# Fitting a Minibinder to a Colanic Acid Biosynthesis Acetyltransferase

A surface that mixes charged side chains, aromatic rings and exposed backbone poses a chemical problem: a binder must cover the nonpolar parts while finding partners for the polar groups it buries. Such a site, on a colanic acid biosynthesis acetyltransferase from the PVC group of bacteria, was the target of a 64-residue, three-helix minibinder. All structures and binding effects here came from computation rather than measurement.

Target sequence: MSDTPARTSPHSFKNRIMRVIWGIVQATVFRLSPRPLHGWRNMLLRMFGADLHPSARVYPRATIWAPWNLSMGERATIADDVDCYCVERITLGERVVVSQYSYLCGATHDFELRHRPLIPMPITIGAGTWIAADVFVGPGVTIGEESVVGARSSVFNDLPAWKVCVGSPAKPIRDRVMKDDPAPEGSA

Starting binder: MEDEYMEEFSRQYKELREKFTDEEFDKILTKIQIEFFDDPDNPEANGDPVDFQAYLVKKLKERL

In silico complex, binder last:
């Protein structure tokens, strides 16, 4: 079953035009926006087709390849200097945090062909999972809920829920333990 | 405010990252992360990104 809803020639061409327009918006009114204006950036992304909960936050120095391929749940966050390469759908569950300098790589190339065509592959990150700084998440990866991926890890394969994972390649090293004290303090 | 903390961490992390070679930085980070997550008595090991980021900055500075 390889019938992806392909971008036909007109859709692929239209997609390239929309990406140019988004690129201009992103380089200007998005990137230059005052940092506390989370609602402004959220609205811009949604205007370009992103499926964002109103409380989702994308910081000004983040790079979003194609907002129409991005989904973010309640209180999900993409920090500064994250490269969200959503050539295919990237879905961040509620409360997911993707920390600075990380790279969500939603495509690869078919190296068996001379021209190496781009192969889009989706990424899904389960609710409550935290991607620490400077992490690479490869195409087609699903990361389970409530996990942690440690700084500078490289994720090439799916990761389970409720684990702390580190390394290149990233591997679980222990269970994630959640302290059960009741004050839901603001996430500082 | 969370916004100020995020910006401060971004600046500190970038500065600290540049003070090591890539190989040194990978080795140091692996050790720091193991120390942070493997200590069952560490009150900061609850998986809160803010607590981890502060710990990371502190430990990187100690290795300068």
């Amino acid at each position: 079953m390889s019938d992806t809803p392909a971008r036909t020639s007109p859709h692929s061409f239209k997609n390239r035009i929309m990406r140019v327009i988004w690129g201009i918006v992103q380089a200007t009114v998005f990137r230059l926006s005052p940092r506390p204006l989370h609602g402004w950036r959220n609205m811009l992304l949604r205007m370009f087709g992103a499926d964002l909960h109103p409380s989702a936050r994308v910081y000004p120095r983040a790079t979003i390849w194609a907002p129409w391929n991005l989904s973010m749940g309640e209180r999900a966050t993409i920090a500064d200097d994250v490269d969200c390469y959503c050539v295919e759908r990237i879905t961040l569950g509620e409360r997911v945090v993707v920390s600075q300098y990380s790279y969500l790589c939603g495509a690869t190339h078919d190296f068996e062909l001379r021209h190496r065509p781009l192969i889009p592959m989706p990424i899904t990150i389960g609710a409550g999972t935290w991607i620490a700084a400077d992490v690479f998440v490869g195409p087609g990866v699903t990361i389970g809920e409530e996990s942690v991926v440690g700084a500078r890890s490289s994720v090439f394969n799916d990761l389970p829920a409720w684990k702390v994972c580190v390394g290149s390649p990233a591997k679980p090293i222990r269970d994630r333990v959640m302290k059960d004290d009741p004050a839901p303090e603001g996430s500082a | 405010m969370e916004d100020e903390y995020m910006e401060e961490f971004s600046r500190q992390y970038k500065e600290l990252r540049e003070k090591f070679t890539d190989e040194e930085f990978d080795k140091i980070l692996t050790k720091i992360q193991i120390e942070f997550f493997d200590d069952p008595d560490n009150p900061e090991a609850n998986g809160d990104p803010v607590d981890f980021q502060a710990y990371l900055v502190k430990k990187l500075k100690e290795r300068l």

Each candidate was made from, and compared with, the best design so far, called the parent sequence. Replaced residues always belong to the binder, and the partners they touch to the target.

## 1. Q53M

Gln53, in helix 3, only grazed target Ser99 and Gln100. Q53M was classed as affinity-enhancing by prediction and became the parent sequence.

Methionine merely brushed Ala133. Elsewhere, binder Lys14 gained packing on target Tyr101 and binder Asp22 a salt bridge to target Arg152, while binder Met6 and Phe9 lost contacts. The benefit may have come from resettling the whole interface.

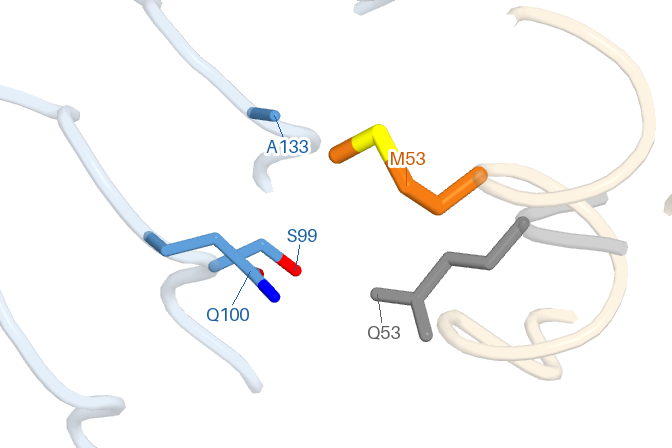
Q53M near target Ser99, Gln100 and Ala133, with the old side chain gray, the new one orange and target residues blue. Here and below, any dashes link polar atoms that lie close in one sampled model; the text counts only contacts that most of the models share.

## 2. P49Y/F52V

Pro49 and Phe52, in helix 3, both rested on target Trp130, and Phe52 also on Ala151. Predicted binding by P49Y/F52V trailed far behind the parent's.

No reliable complex emerged. Enlarging one residue while shrinking the other may have spoiled their joint fit against the tryptophan.

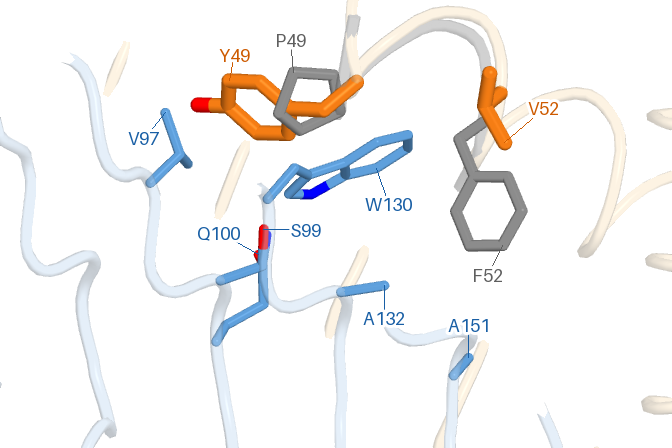
P49Y/F52V on the parent's pose, near target Trp130, Ala132 and Ala151.

## 3. Y13D/Q33I

Tyr13, in helix 1, lay against target Tyr101 and hydrogen-bonded to Asp134. Gln33, in helix 2, touched Gly150 and Ala151, hydrogen-bonding to the latter's backbone. With Y13D/Q33I in place, expected affinity was much lower.

The binder's placement became uncertain. Aspartate could repel Asp134, and isoleucine's side chain cannot hydrogen-bond; either might have been responsible.

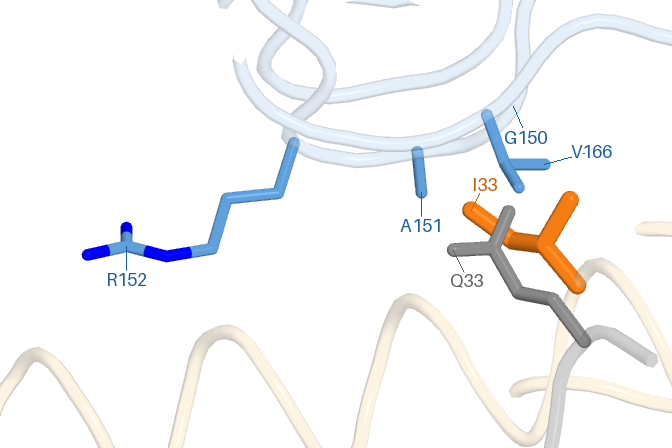
Q33I on the parent's pose, near target Gly150, Ala151 and Val166.

## 4. Y13P

This replacement changed only Tyr13, the partner of target Tyr101 and Asp134. The computed change in binding was a large decrease.

No dependable pose was found. Proline removed both ring and hydroxyl and probably distorted helix 1, so lost contacts could not be separated from damaged structure.

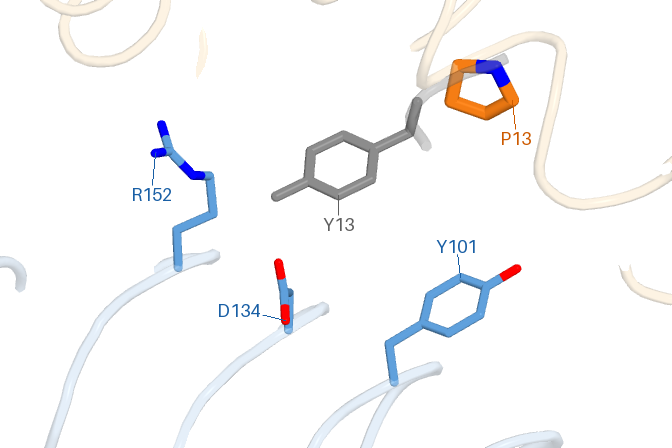
Y13P near target Tyr101, Asp134 and Arg152.

## 5. R17L/D48A

Arg17, in helix 1, formed a salt bridge with target Asp134 while lying near the like-charged Arg152. Loop residue Asp48 skimmed Trp130. The prediction classed R17L/D48A as affinity-reducing.

Leu17 packed on Arg152, Ala48 had no steady partner, and binder Tyr13 stopped packing on Asp134. Relieving repulsion apparently did not repay the lost contacts.

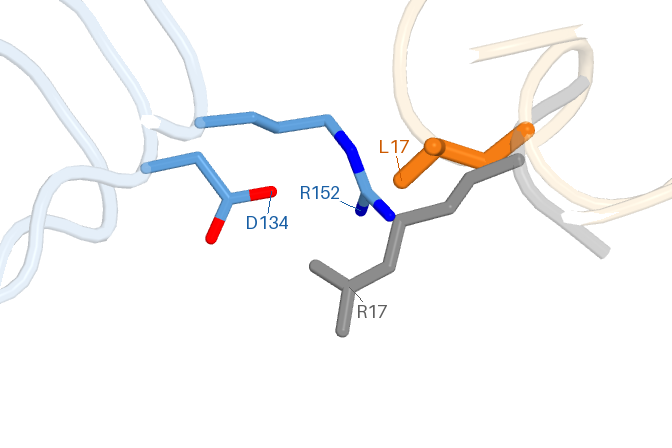
R17L beside target Asp134 and Arg152.

## 6. Y13F/K14Q/Q33E

Tyr13 and Lys14 both leaned on target Tyr101, while Tyr13 hydrogen-bonded to Asp134 and Gln33 to the Ala151 backbone. Modelled binding by Y13F/K14Q/Q33E fell far short of the parent's.

The complex could not be placed reliably. Phenylalanine lacks the hydroxyl, and glutamate cannot donate a side-chain hydrogen bond, but no single cause was isolated.

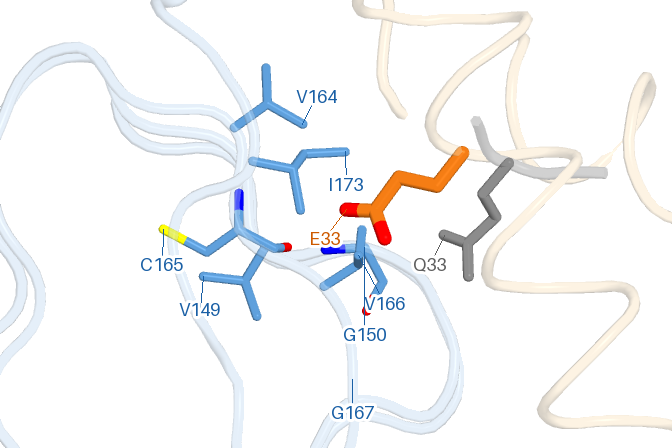
Q33E on the parent's pose, near target Gly150, Val164 and Val166.

## 7. R17A

Here Arg17, paired with target Asp134 and close to Arg152, was replaced alone. Once R17A was in the sequence, predicted affinity was lower.

Alanine made no lasting contact. Together with candidate 5, this suggested that the salt bridge outweighed the nearby repulsion.

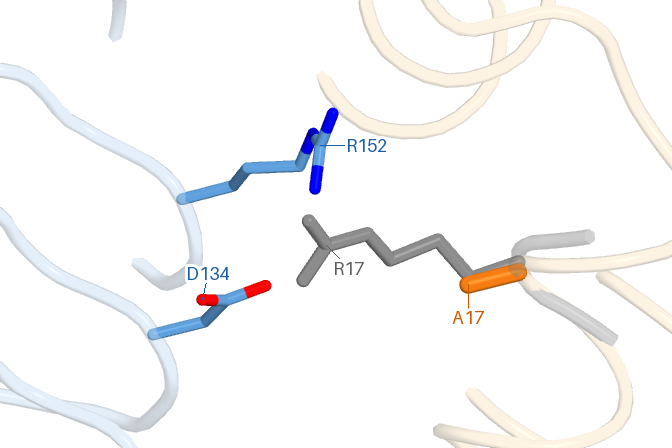
R17A beside target Asp134 and Arg152.

## 8. D3E/D26T/N46P

Asp3, in helix 1, touched target Tyr59; Asp26, in helix 2, paired with Arg152; and loop residue Asn46 made a backbone hydrogen bond to Arg176. For D3E/D26T/N46P, computed binding decreased sharply.

No trustworthy pose remained. Threonine removed a complementary charge, and proline restricted the loop and removed a backbone NH; both were plausible causes.

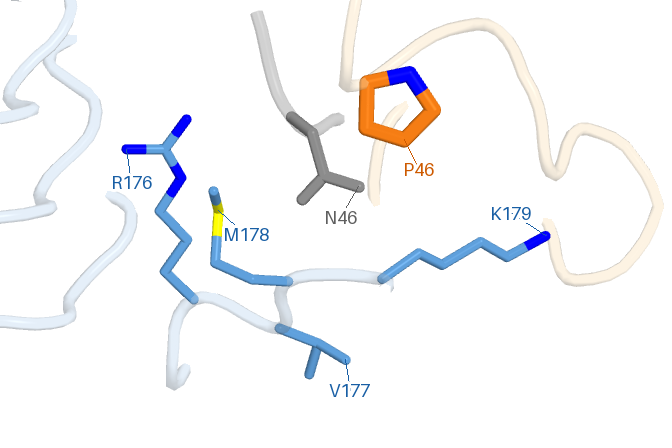
N46P on the parent's pose, near target Arg176, Val177, Met178 and Lys179.

## 9. E7Q/P43L

Glu7, in helix 1, formed salt bridges with target Arg35 and Arg61 but sat near Asp80. Loop residue Pro43 scarcely reached Lys179. E7Q/P43L was predicted to be affinity-enhancing and was carried forward.

Gln7 packed on and hydrogen-bonded to Arg35. Leu43 packed on Arg174, and both it and binder Ala45 formed backbone-to-backbone hydrogen bonds with target Val177. Removing proline freed an NH, which may have helped the loop dock, although relief of repulsion from Asp80 could also have contributed.

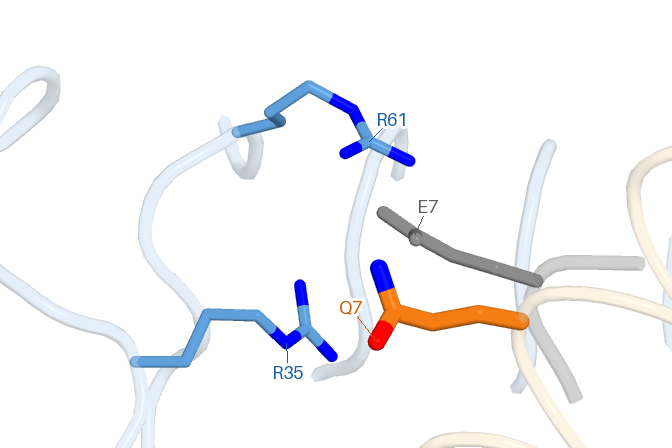
E7Q beside target Arg35 and Arg61.

## 10. L29F

Leu29, in helix 2, nestled against target Ala151 and Arg152. Expected binding by L29F lagged far behind the parent's.

No convincing complex formed. The larger, rigid ring may have been hard to accommodate in this parent sequence.

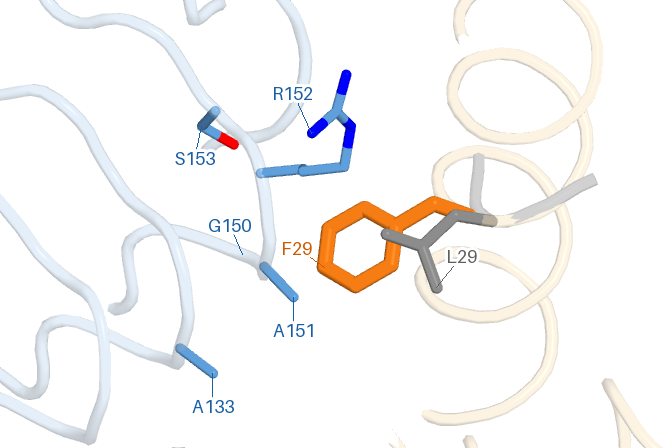
L29F on the parent's pose, near target Gly150, Ala151 and Arg152.

## 11. K14W/P40V

Lys14 lay along target Tyr101, whereas loop residue Pro40 had no steady partner. With K14W/P40V, modelled affinity was much lower.

The pose became unreliable. Tryptophan might have crowded Tyr101, or losing proline might have loosened the loop.

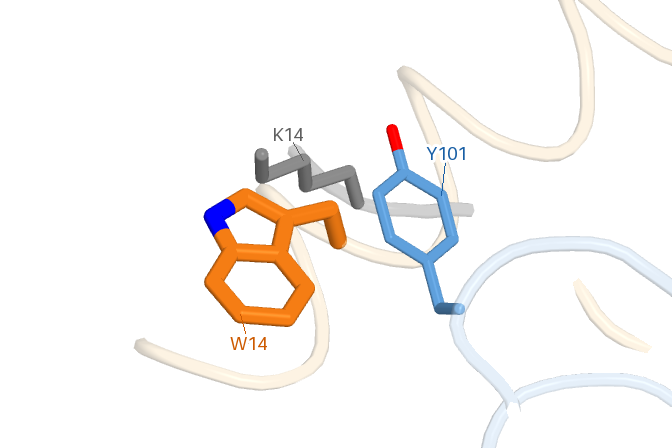
K14W beside target Tyr101.

## 12. Q33N/F52Y

Gln33 touched target Gly150, Ala151 and Val166 and hydrogen-bonded to the Ala151 backbone. Phe52 covered Trp130, Ala132 and Ala151. Predicted binding increased greatly, and Q33N/F52Y joined the parent sequence.

The shorter Asn33 kept the hydrogen bond and the packing on Gly150 and Val166. Tyr52 retained the ring's contacts and added its own hydrogen bond to the Ala151 backbone. Satisfying that backbone from two helices probably outweighed the loss of binder Gln7's hydrogen bond to Arg35 and binder Leu29's packing on Ala151, though neither replacement was tested alone.

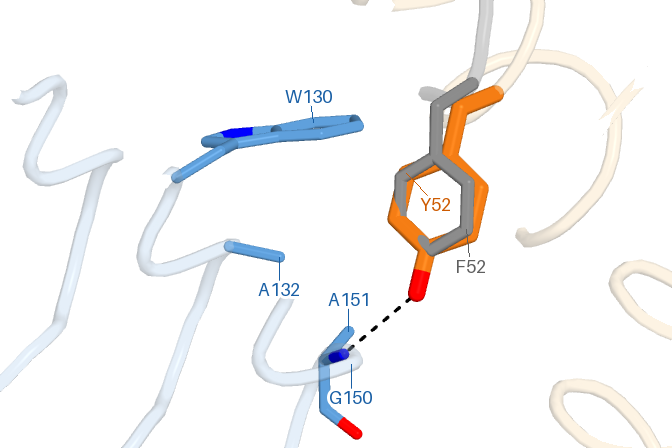
F52Y among target Trp130, Ala132, Gly150 and Ala151.

## 13. D3E/D26Y/A45T

Asp3 now paired with target Arg35 and Asp26 with Arg152, while Ala45 made only light contact with Val177. The prediction classed D3E/D26Y/A45T as strongly affinity-reducing.

Glu3 kept its salt bridge. Thr45 packed on Trp162 and Arg176 and made hydrogen bonds along the Arg176 to Lys179 stretch. Tyr26, however, traded its salt bridge for packing on Ser168. As in candidate 8, losing Asp26 was a likely cost.

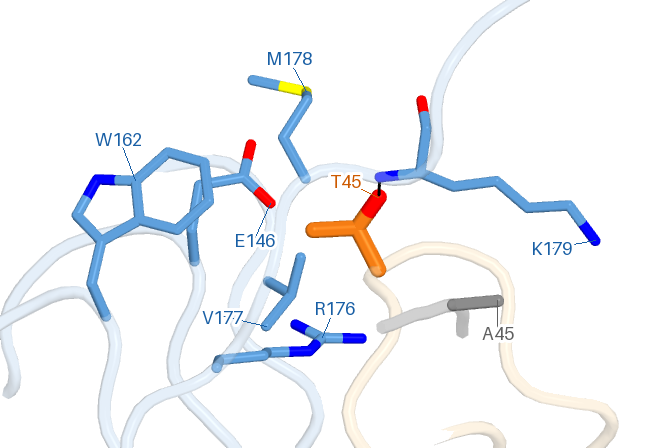
A45T near target Trp162, Arg176, Val177 and Lys179.

## 14. F37V/E44W

Phe37, in helix 2, covered target Val148 and Val164; loop residue Glu44 touched Val177 and Lys179. Computed binding by F37V/E44W was far below the parent's.

No firm placement was obtained. Valine was probably too short to cover the nonpolar patch, although the bulky tryptophan could also have interfered.

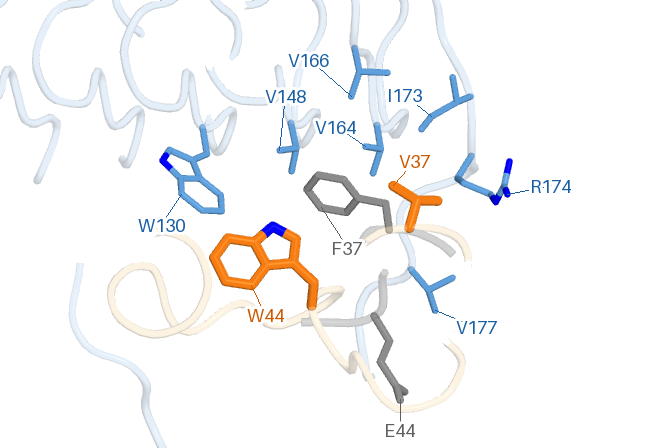
F37V/E44W on the parent's pose, near target Val148, Val164 and Val177.

## 15. R17K

Arg17 still packed on and paired with target Asp134, near Arg152. Once R17K was introduced, expected affinity was about unchanged, and the parent sequence was retained.

Lysine preserved the salt bridge, and binder Glu44 gained a backbone hydrogen bond to target Arg176. Given the leucine and alanine results, positive charge seemed to be the main requirement.

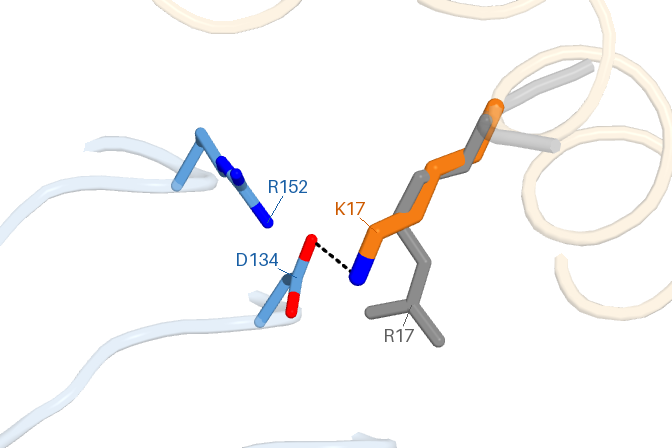
R17K beside target Asp134 and Arg152.

## 16. M1D/S10A/G47L

Met1 and loop residue Gly47 had no steady partners. Ser10, in helix 1, packed on target Tyr101 and made a backbone hydrogen bond to it. Modelled binding increased, and M1D/S10A/G47L was adopted.

Asp1 remained free. Ala10 kept serine's contacts and also packed on Gln100, Leu47 reached Trp130, and binder Glu44 gained a salt bridge with target Lys179. Extra nonpolar burial and alanine's preference for helices may both have helped.

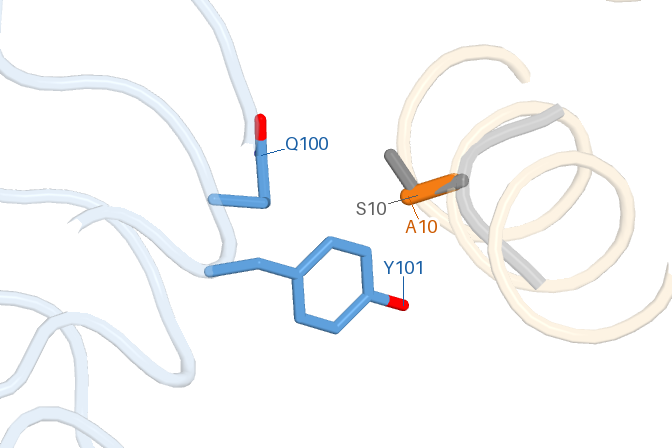
S10A beside target Gln100 and Tyr101.

## 17. K14E/F25S/F37S

Lys14 rested on target Tyr101, Phe25 (helix 2) on Arg152, and Phe37 on Val148 and Val164. K14E/F25S/F37S was predicted to be strongly affinity-reducing.

Glu14 packed on and hydrogen-bonded to Tyr101, Ser25 still touched Arg152, and binder Leu56 packed on Ala151. Ser37 made a backbone hydrogen bond to Arg174 but left the valines uncovered. The new polar contacts probably could not replace two aromatic rings.

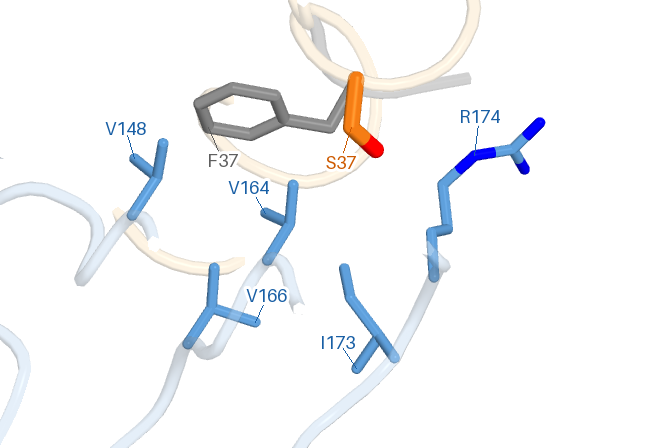
F37S near target Val148, Val164 and Arg174.

## 18. L29F/L43E/L56N

Leu29 touched target Arg152, Leu43 packed on Arg174 and shared backbone hydrogen bonding with Val177, and Leu56 (helix 3) grazed Ala151. Predicted binding by L29F/L43E/L56N trailed the parent's.

This time Phe29 fitted against Ala151 and Arg152, so the ring's difficulty in candidate 10 apparently depended on context. Asn56 still grazed Ala151, and binder Phe37 gained contacts with Val166 and Arg174. However, Glu43 only brushed Val177, binder Glu44 lost Lys179, and binder Ala10 lost Gln100. Weaker anchoring of the loop was a plausible explanation.

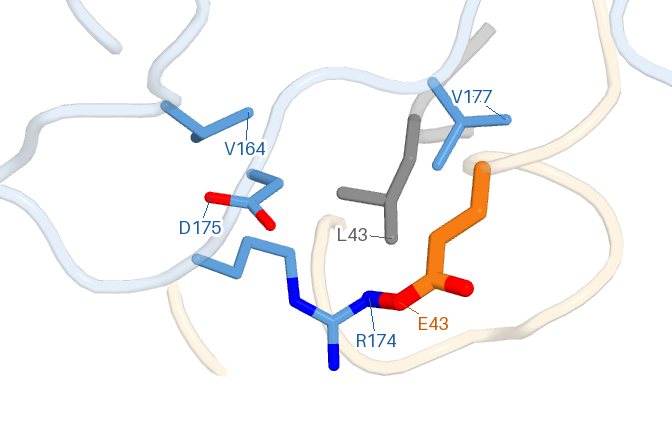
L43E near target Arg174, Asp175 and Val177.

## What the target wanted from a binder

Candidate 16 was the best overall, carrying M1D/E7Q/S10A/Q33N/P43L/G47L/F52Y/Q53M. Its interface was modelled with confidence, and its predicted binding far exceeded that of the starting design.

Final binder: DEDEYMQEFARQYKELREKFTDEEFDKILTKINIEFFDDPDNLEANLDPVDYMAYLVKKLKERL

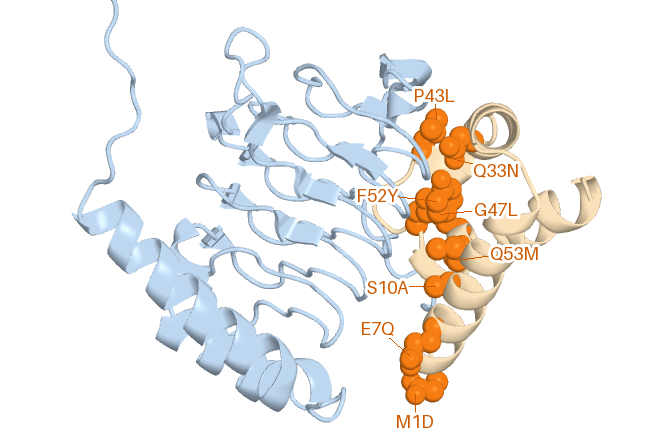
The final complex, with the target pale blue, the binder pale orange and side chains that differ from the start as orange spheres.

The predictions favored complementary charges around target Asp134 and Arg152: arginine or lysine at binder position 17, and aspartates at 22 and 26. Binder Tyr13 supplied both a ring for target Tyr101 and a hydrogen bond for Asp134, with a small Ala10 alongside. The target's Ala151 backbone was best served by binder Asn33 and Tyr52 together.

Nonpolar cover was favored elsewhere: binder Phe37 over target Val148 and Val164, and binder Leu47, Pro49 and Tyr52 around target Trp130. Binder Leu43 suited a loop whose backbone paired with target Val177.

The predictions argued against proline at binder position 13, a neutral residue at 17 and phenylalanine at 29. Less directly, because these replacements came in combinations, they also disfavored removing the charge at 26 or shrinking the aromatic residues at 25, 37 and 52, even when new contacts appeared in exchange.